# Designing a minibinder for an Acetobacter DUF3574 protein

The target was a DUF3574 domain-containing protein from Acetobacter.

Target sequence: MQTRSDICRALTAEPTLTITLMFGLKRPHGVDITPHEWQDFIETTITPRFPSGLSVLPVEGQWQDRVTGKIGQEPSRFVLIAAPASTPHLAQKLTDIRSSYQHRFDQQAVGVTITPSCSAF

Starting binder: SLSREERELRAAEREFQRDIQNAKSDAEKIRALQRFVAKLREIRKKSGISPAQVYMIFEEHGNQLRVLVVFNGKLYFFVVTFKGPLLRQ

Modelled complex:
Amino acid sequence: MQTRSDICRALTAEPTLTITLMFGLKRPHGVDITPHEWQDFIETTITPRFPSGLSVLPVEGQWQDRVTGKIGQEPSRFVLIAAPASTPHLAQKLTDIRSSYQHRFDQQAVGVTITPSCSAF
Amino acid sequence: SLSREERELRAAEREFQRDIQNAKSDAEKIRALQRFVAKLREIRKKSGISPAQVYMIFEEHGNQLRVLVVFNGKLYFFVVTFKGPLLRQ
Repeated sequence: MQTRSDICRALTAEPTLTITLMFGLKRPHGVDITPHEWQDFIETTITPRFPSGLSVLPVEGQWQDRVTGKIGQEPSRFVLIAAPASTPHLAQKLTDIRSSYQHRFDQQAVGVTITPSCSAF
Repeated sequence: SLSREERELRAAEREFQRDIQNAKSDAEKIRALQRFVAKLREIRKKSGISPAQVYMIFEEHGNQLRVLVVFNGKLYFFVVTFKGPLLRQ
């Protein structure tokens, strides 16, 4: 028997998946994504799919360009979602969000990680 | 209002950290966590705040429990280290 179920019960918590979506705010052509555009994307595209819990963290991404060797930086946002482990259509919801962002803001990718966890509501 | 809720959160955090620091067993650490969860639920209930705005996420990594508190769009992070593995019965 897994310790996770024991400690989750002890804390009156329930099984969840912790999802982190990673969005860059730079555009390849034009000005960076504005706070208004960002907030609109959250409200219209993310929140309706995950109404139970959503937090946004400002993050500064850093990388080394593989061709030039120069260090690049990009203001970014991480979106933290605590979703019930039984969330229907989870993969499709994440694909829809990521594809929508890529198309709306001409982005090549949106990062995602998923970790088993438990949450006390 | 919000400043009262934040003061209550800070008091709950201080008590939790003191309890963890003074705990002499894994059982005492679990009881400290239980009290912290209960206090956050009390703050939320008194204030009429939605569960979506105040909750806790627990992630087990070896002998550590990572605790993320979500409070009105703000994030607070704590680590509780246990003597035994969390995966044991």

All structures and binding outcomes here were computed, and none was measured.

## The first strand and second helix

The first variant, Y55F/M56Y, changed the binder's first strand. Y55 rested against target A82 and F121, while M56 shared a backbone hydrogen bond with target A120. The variant was predicted to be strongly affinity-lowering, and the starting design was kept. No reliable binding pose emerged, so the lost hydroxyl at 55 and the bulky ring at 56 both remained suspects.

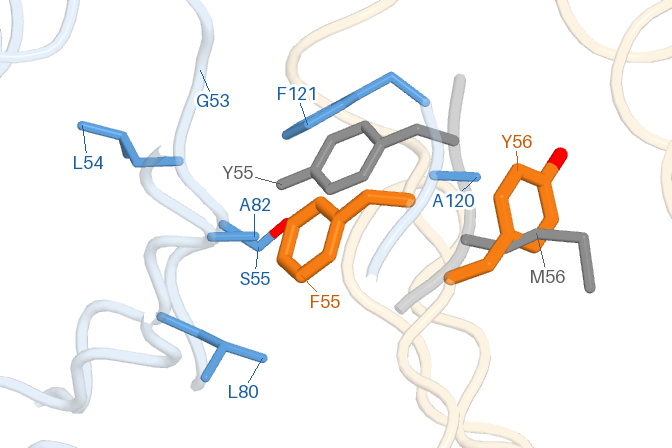
Y55F/M56Y near target A82, A120 and F121, with old side chains in gray, new ones in orange and target residues in blue. Dashes in these pictures mark polar contacts in a single prediction; the discussion ignores those that don't recur across predictions.

R44L/Q89A replaced R44, which grazed target F121 from the binder's second helix, and Q89, which ended the chain without a steady partner. Its predicted classification was affinity-reducing. L44 settled against target F121 and A89 brushed target D6, but binder V37 and F58 stopped packing against target A120, and binder R41 lost its hydrogen bond to the target T12 side chain. Those losses may have outweighed the gains.

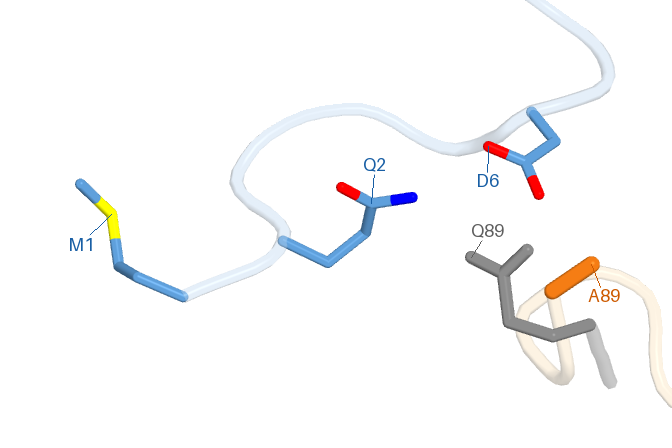
Q89A near target M1, Q2 and D6.

V37K/R41E also altered the second helix, where V37 touched target A120 and R41 hydrogen-bonded to target T12 and the backbone of target F121. Under these mutations, the interface was expected to become much weaker. The binder could not be placed with confidence. Glutamate cannot donate hydrogen bonds as arginine does, and lysine brought charge to a nonpolar contact, so either could have been responsible.

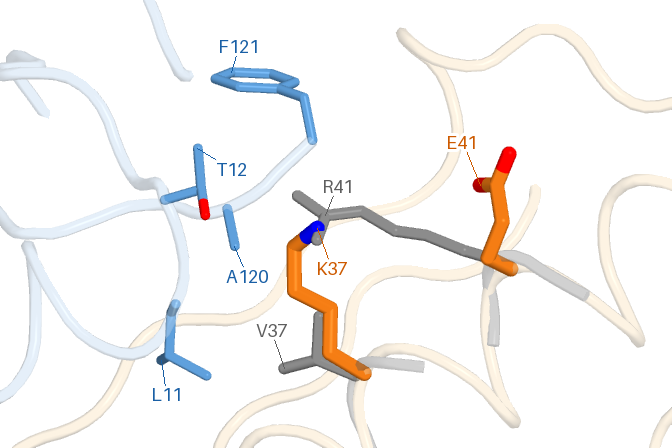
V37K/R41E near target L11, T12, A120 and F121.

R44V/Q89Y returned to the arginine beside target F121 and the unengaged terminal glutamine. The predicted outcome for binding was a decline. Y89 lay against target D6, while V44 found no steady partner. The same contacts with target A120 and T12 disappeared as with R44L/Q89A, suggesting that R44 or Q89 helped indirectly to position the binder.

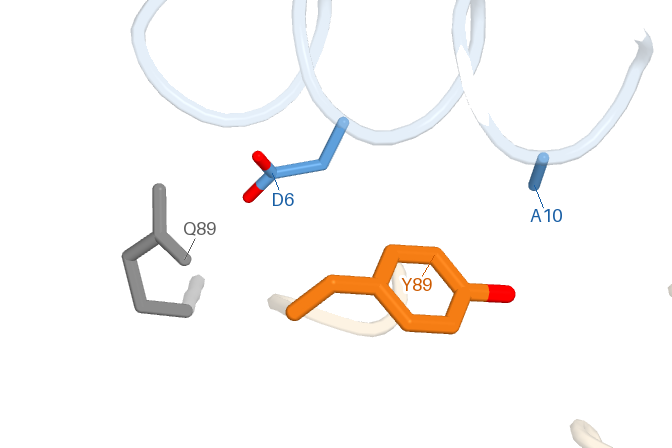
Q89Y near target D6 and A10, with the old binder laid onto the new pose.

## Along the paired strands

E15Q/E59Q turned two glutamates into neutral amides. E15, in the first helix, had no steady target contact, while E59, in the first strand, hydrogen-bonded to target T18. This variant was predicted to be affinity-enhancing and became the best design so far. Q59 packed against target T115 and S117 and hydrogen-bonded to the latter. An amide both donates and accepts hydrogen bonds, which may suit this hydroxyl-rich patch, although E15Q could also have contributed.

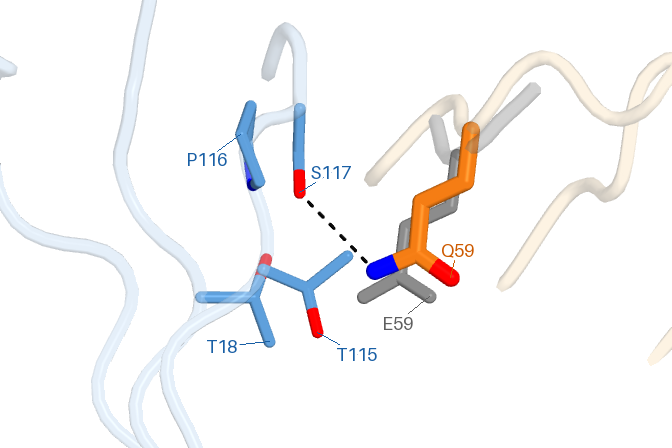
E59Q near target T18, T115, P116 and S117.

Built on that design, M56I/F58L changed the residues whose backbones paired with target A120 and C118. The F58 ring also lay against target L11, A13 and C118. The prediction classed the variant as strongly affinity-reducing. The backbone pairing survived, but L58 did not reach target A13, binder Q59 let go of target S117, and binder R41 lost its bond to the target T12 side chain. Leucine probably filled this nonpolar patch less fully than the ring.

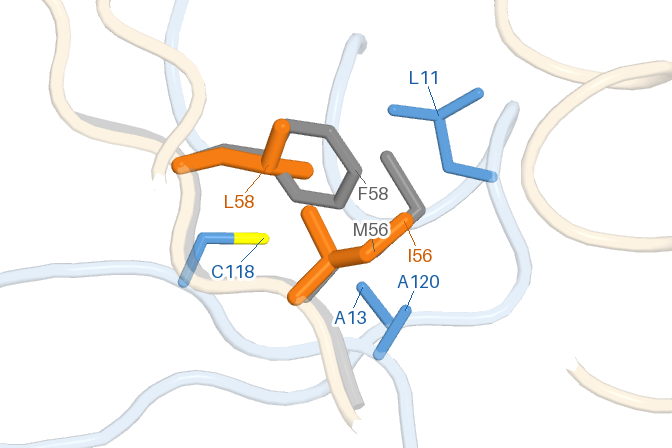
M56I/F58L near target L11, A13, C118 and A120.

L33W/Y55W enlarged L33, which touched target L11 from the second helix, and Y55, which sat against target A82 and F121. With these mutations, the modelled interface became weaker. W33 still touched target L11, and W55 spread over more of the target, hydrogen-bonding to its S119. However, the pose shifted, breaking the hydrogen bonds from binder Q34 and R41 to target A10 and T12. The added bulk may have displaced the helix.

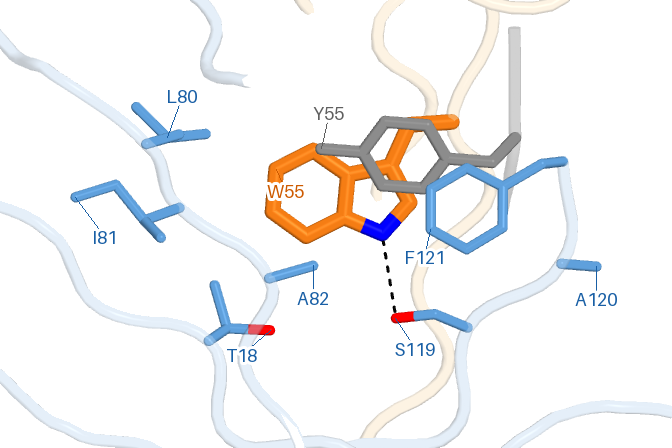
Y55W near target T18, L80, A82, S119 and F121.

M56A/F58L shortened the methionine paired with target A120 and again removed the ring beside target L11 and A13. The result was a decline in predicted binding. Backbone pairing held, as it can with many side chains, but the contacts with target A13, S117 and the T12 side chain were lost again. The drop was milder than with M56I/F58L, suggesting that alanine was better tolerated than branched isoleucine alongside L58.

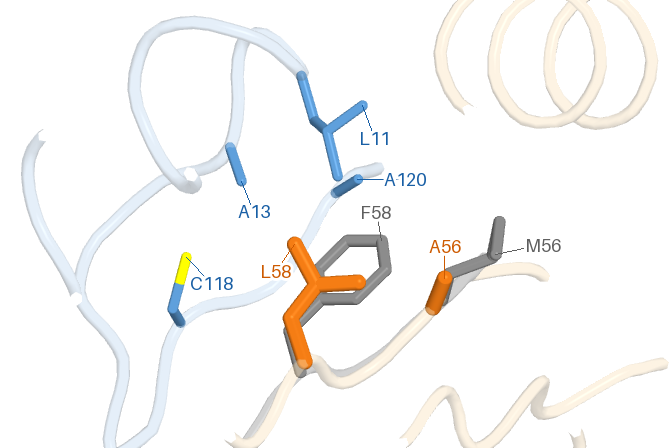
M56A/F58L near target L11, A13, C118 and A120.

F58L/G73A combined the same ring removal with a mutation in a binder loop, where G73 skimmed target V56 and L57. The variant was predicted to lower affinity. A73 made the same faint contacts as glycine, while L58 again missed target A13. F58L was never tested alone, but declines with three different companions pointed to a preference for phenylalanine.

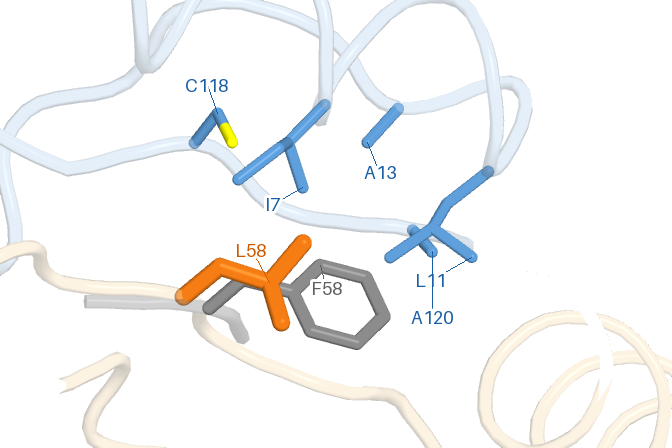
F58L near target I7, L11, A13 and C118.

Y55W/I57N changed the tyrosine against target A82 and F121 and a strand neighbor, I57, which lightly touched the surface around target T18, L80 and S119. Its computed classification was affinity-reducing. W55 hydrogen-bonded to target S55, and N57 to target T18, S117 and S119, but binder Q59 lost its hold on target S117. N57 may have competed with Q59, and burying polar groups carries a cost that new hydrogen bonds do not always repay.

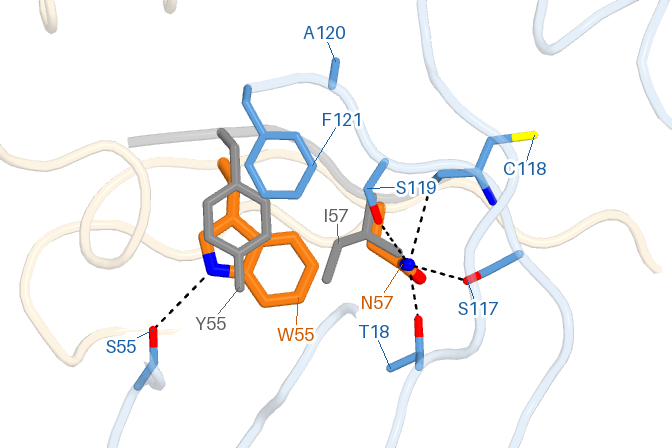
Y55W/I57N near target T18, S55, S117, S119 and F121.

P51M/M56I replaced a loop proline that grazed target F121 and the methionine paired with target A120. Under this pair, the interface was predicted to weaken. I56 kept the backbone bond and M51 packed against target F121, but binder R41 stopped packing there, and binder Q59 lost its hydrogen bond to target S117. M51 may have crowded R41, though M56I had also featured in an earlier decline.

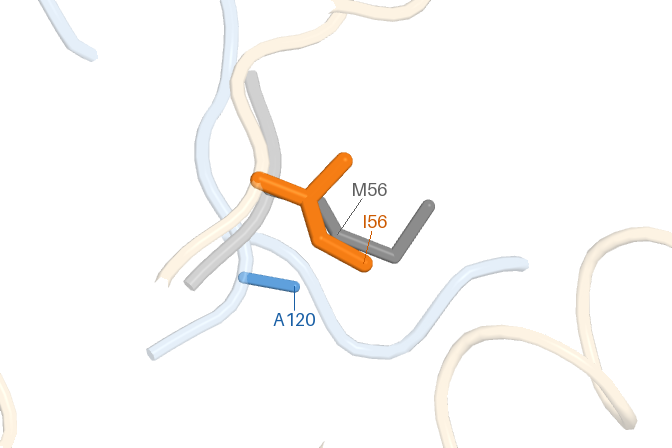
M56I beside target A120.

R41M/I57W removed the arginine bonded to target T12 and F121 and enlarged the isoleucine lying loosely near target T18 and L80. The computed outcome for binding was a steep decline, with no dependable pose to inspect. Methionine could not have reproduced arginine's hydrogen bonds, and tryptophan may have been too large for position 57.

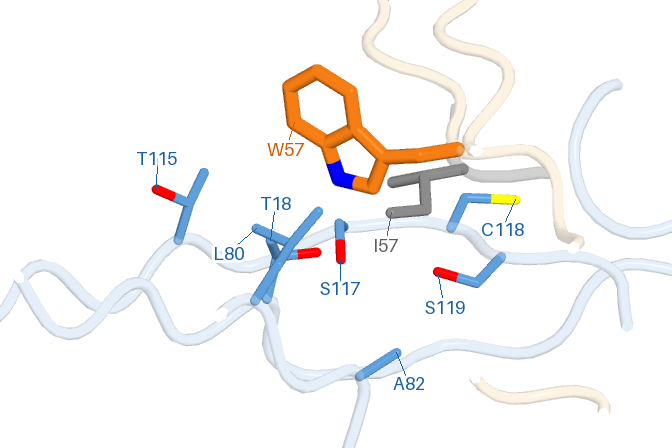
I57W near target T18, L80, A82, S117 and S119.

## The tip of the first strand and the interface rim

E60P/F77Q changed E60 in the first strand, which by then hydrogen-bonded to target S5, and F77 in the third, which had no steady target contact. The variant was predicted to enhance affinity and became the best design so far. Neither new residue engaged the target steadily, but binder Q59 gained a hydrogen bond to target T18. Proline may have stiffened the backbone beside Q59, or removing a charge may have helped. The contacts did not reveal which mutation mattered.

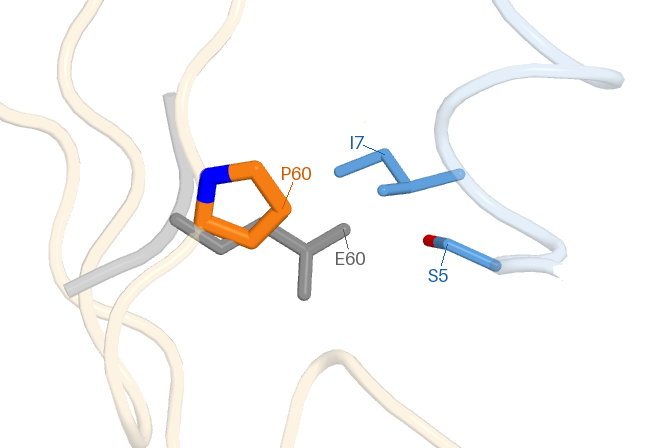
E60P near target S5 and I7.

From that design, Q59E/P60E restored the strand's original glutamates. Q59 had hydrogen-bonded to target T18 and S117 and touched target T115, while P60 had no regular partner. The predicted classification was strongly affinity-reducing. E59 kept only the bond to target T18, and E60 made no lasting contact. Since binder Q15 and Q77 stayed in place, this showed that the Q59 and P60 pair mattered, without separating their roles.

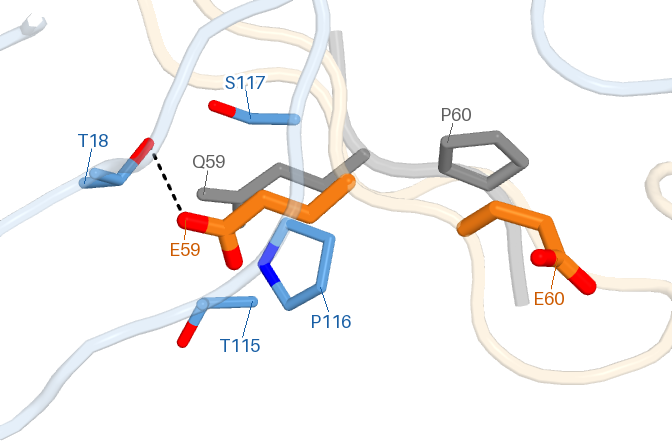
Q59E/P60E near target T18, T115, P116 and S117.

R44Q/Q59N replaced the arginine grazing target F121 and shortened the glutamine bridging target T18 and S117. With these changes, the interface was expected to become far weaker, and no trustworthy pose was found. Asparagine may have been too short to make the bridge, although the earlier variants lacking R44 had also fared worse.

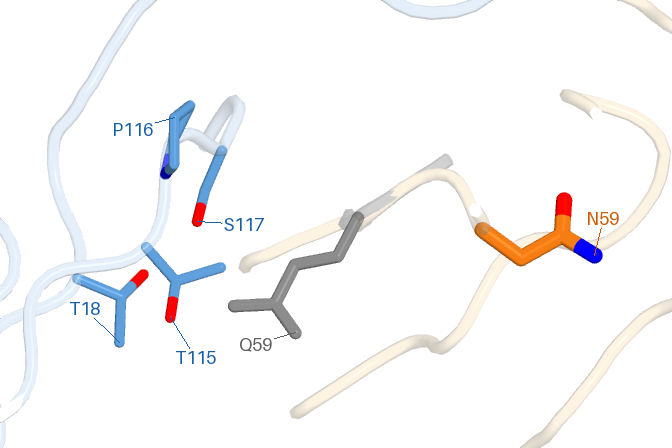
Q59N near target T18, T115 and S117, with the variant laid onto the earlier design's pose.

I30V/Q89L altered two light contacts: I30, in the second helix, brushed target I7, A10 and L11, and Q89 brushed target Q2. The outcome was a large decline in predicted binding. L89 stayed in faint contact, while V30 lost steady touch with the target. Binder R41 lost its bond to the target T12 side chain, and binder F58 left target A13. I30 may have helped seat the helix, but the contacts did not fully explain so large a drop.

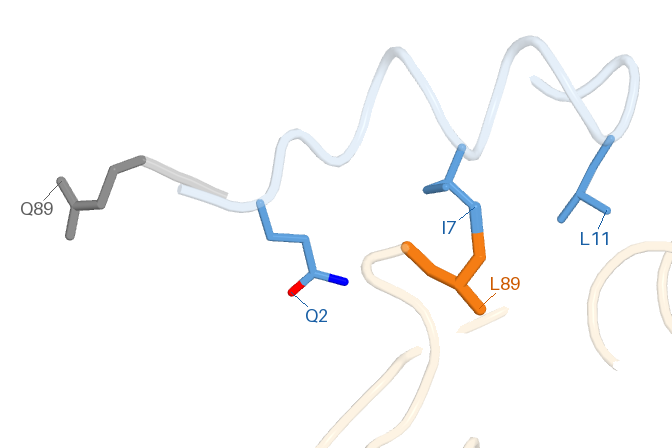
Q89L near target Q2, I7 and L11, with the old binder laid onto the new pose.

## The whole interface

The best design overall carried E15Q/E59Q/E60P/F77Q. It had a confidently modelled interface and was predicted to bind far better than the starting design.

Final binder: SLSREERELRAAERQFQRDIQNAKSDAEKIRALQRFVAKLREIRKKSGISPAQVYMIFQPHGNQLRVLVVFNGKLYQFVVTFKGPLLRQ

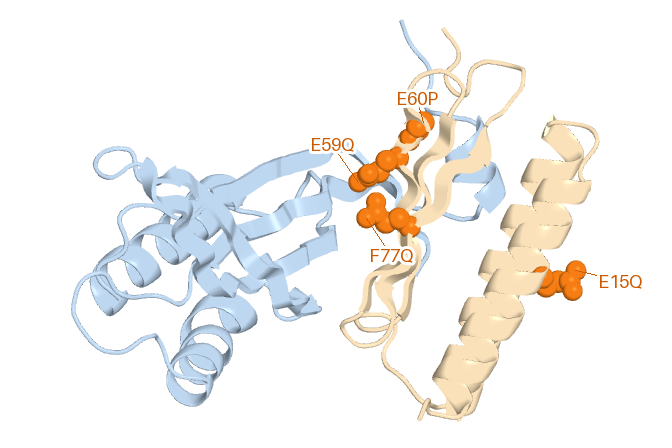
The final complex, with the target in pale blue, the binder in pale orange and side chains that differ from the start as orange spheres.

The predictions favored a binder strand paired through the backbones of M56 and F58 with target A120 and C118. Along it, they preferred tyrosine at 55 against target A82 and F121, methionine at 56, a medium-sized nonpolar residue at 57, and phenylalanine at 58 reaching target L11 and A13. Neutral glutamine at 59, followed by proline, suited the hydroxyl-rich patch of target T18, T115 and S117.

On the second helix, they favored leucine at 33 against target L11, glutamine at 34 bonded to the backbone of target A10, and arginine at 41 donating hydrogen bonds to target T12 and F121. Binder L75 and F82 added nonpolar contacts with target L57 and I7, respectively.

Because mutations came in pairs, the warnings about single positions remain inferences. The predictions argued against a glutamate pair at 59 and 60, leucine at 58, tryptophan at 33, 55 or 57, and replacing R41 or the lightly engaged I30, R44 and Q89. Above all, they favored preserving the hydrogen bonds of binder R41 and Q59 over gaining contacts elsewhere.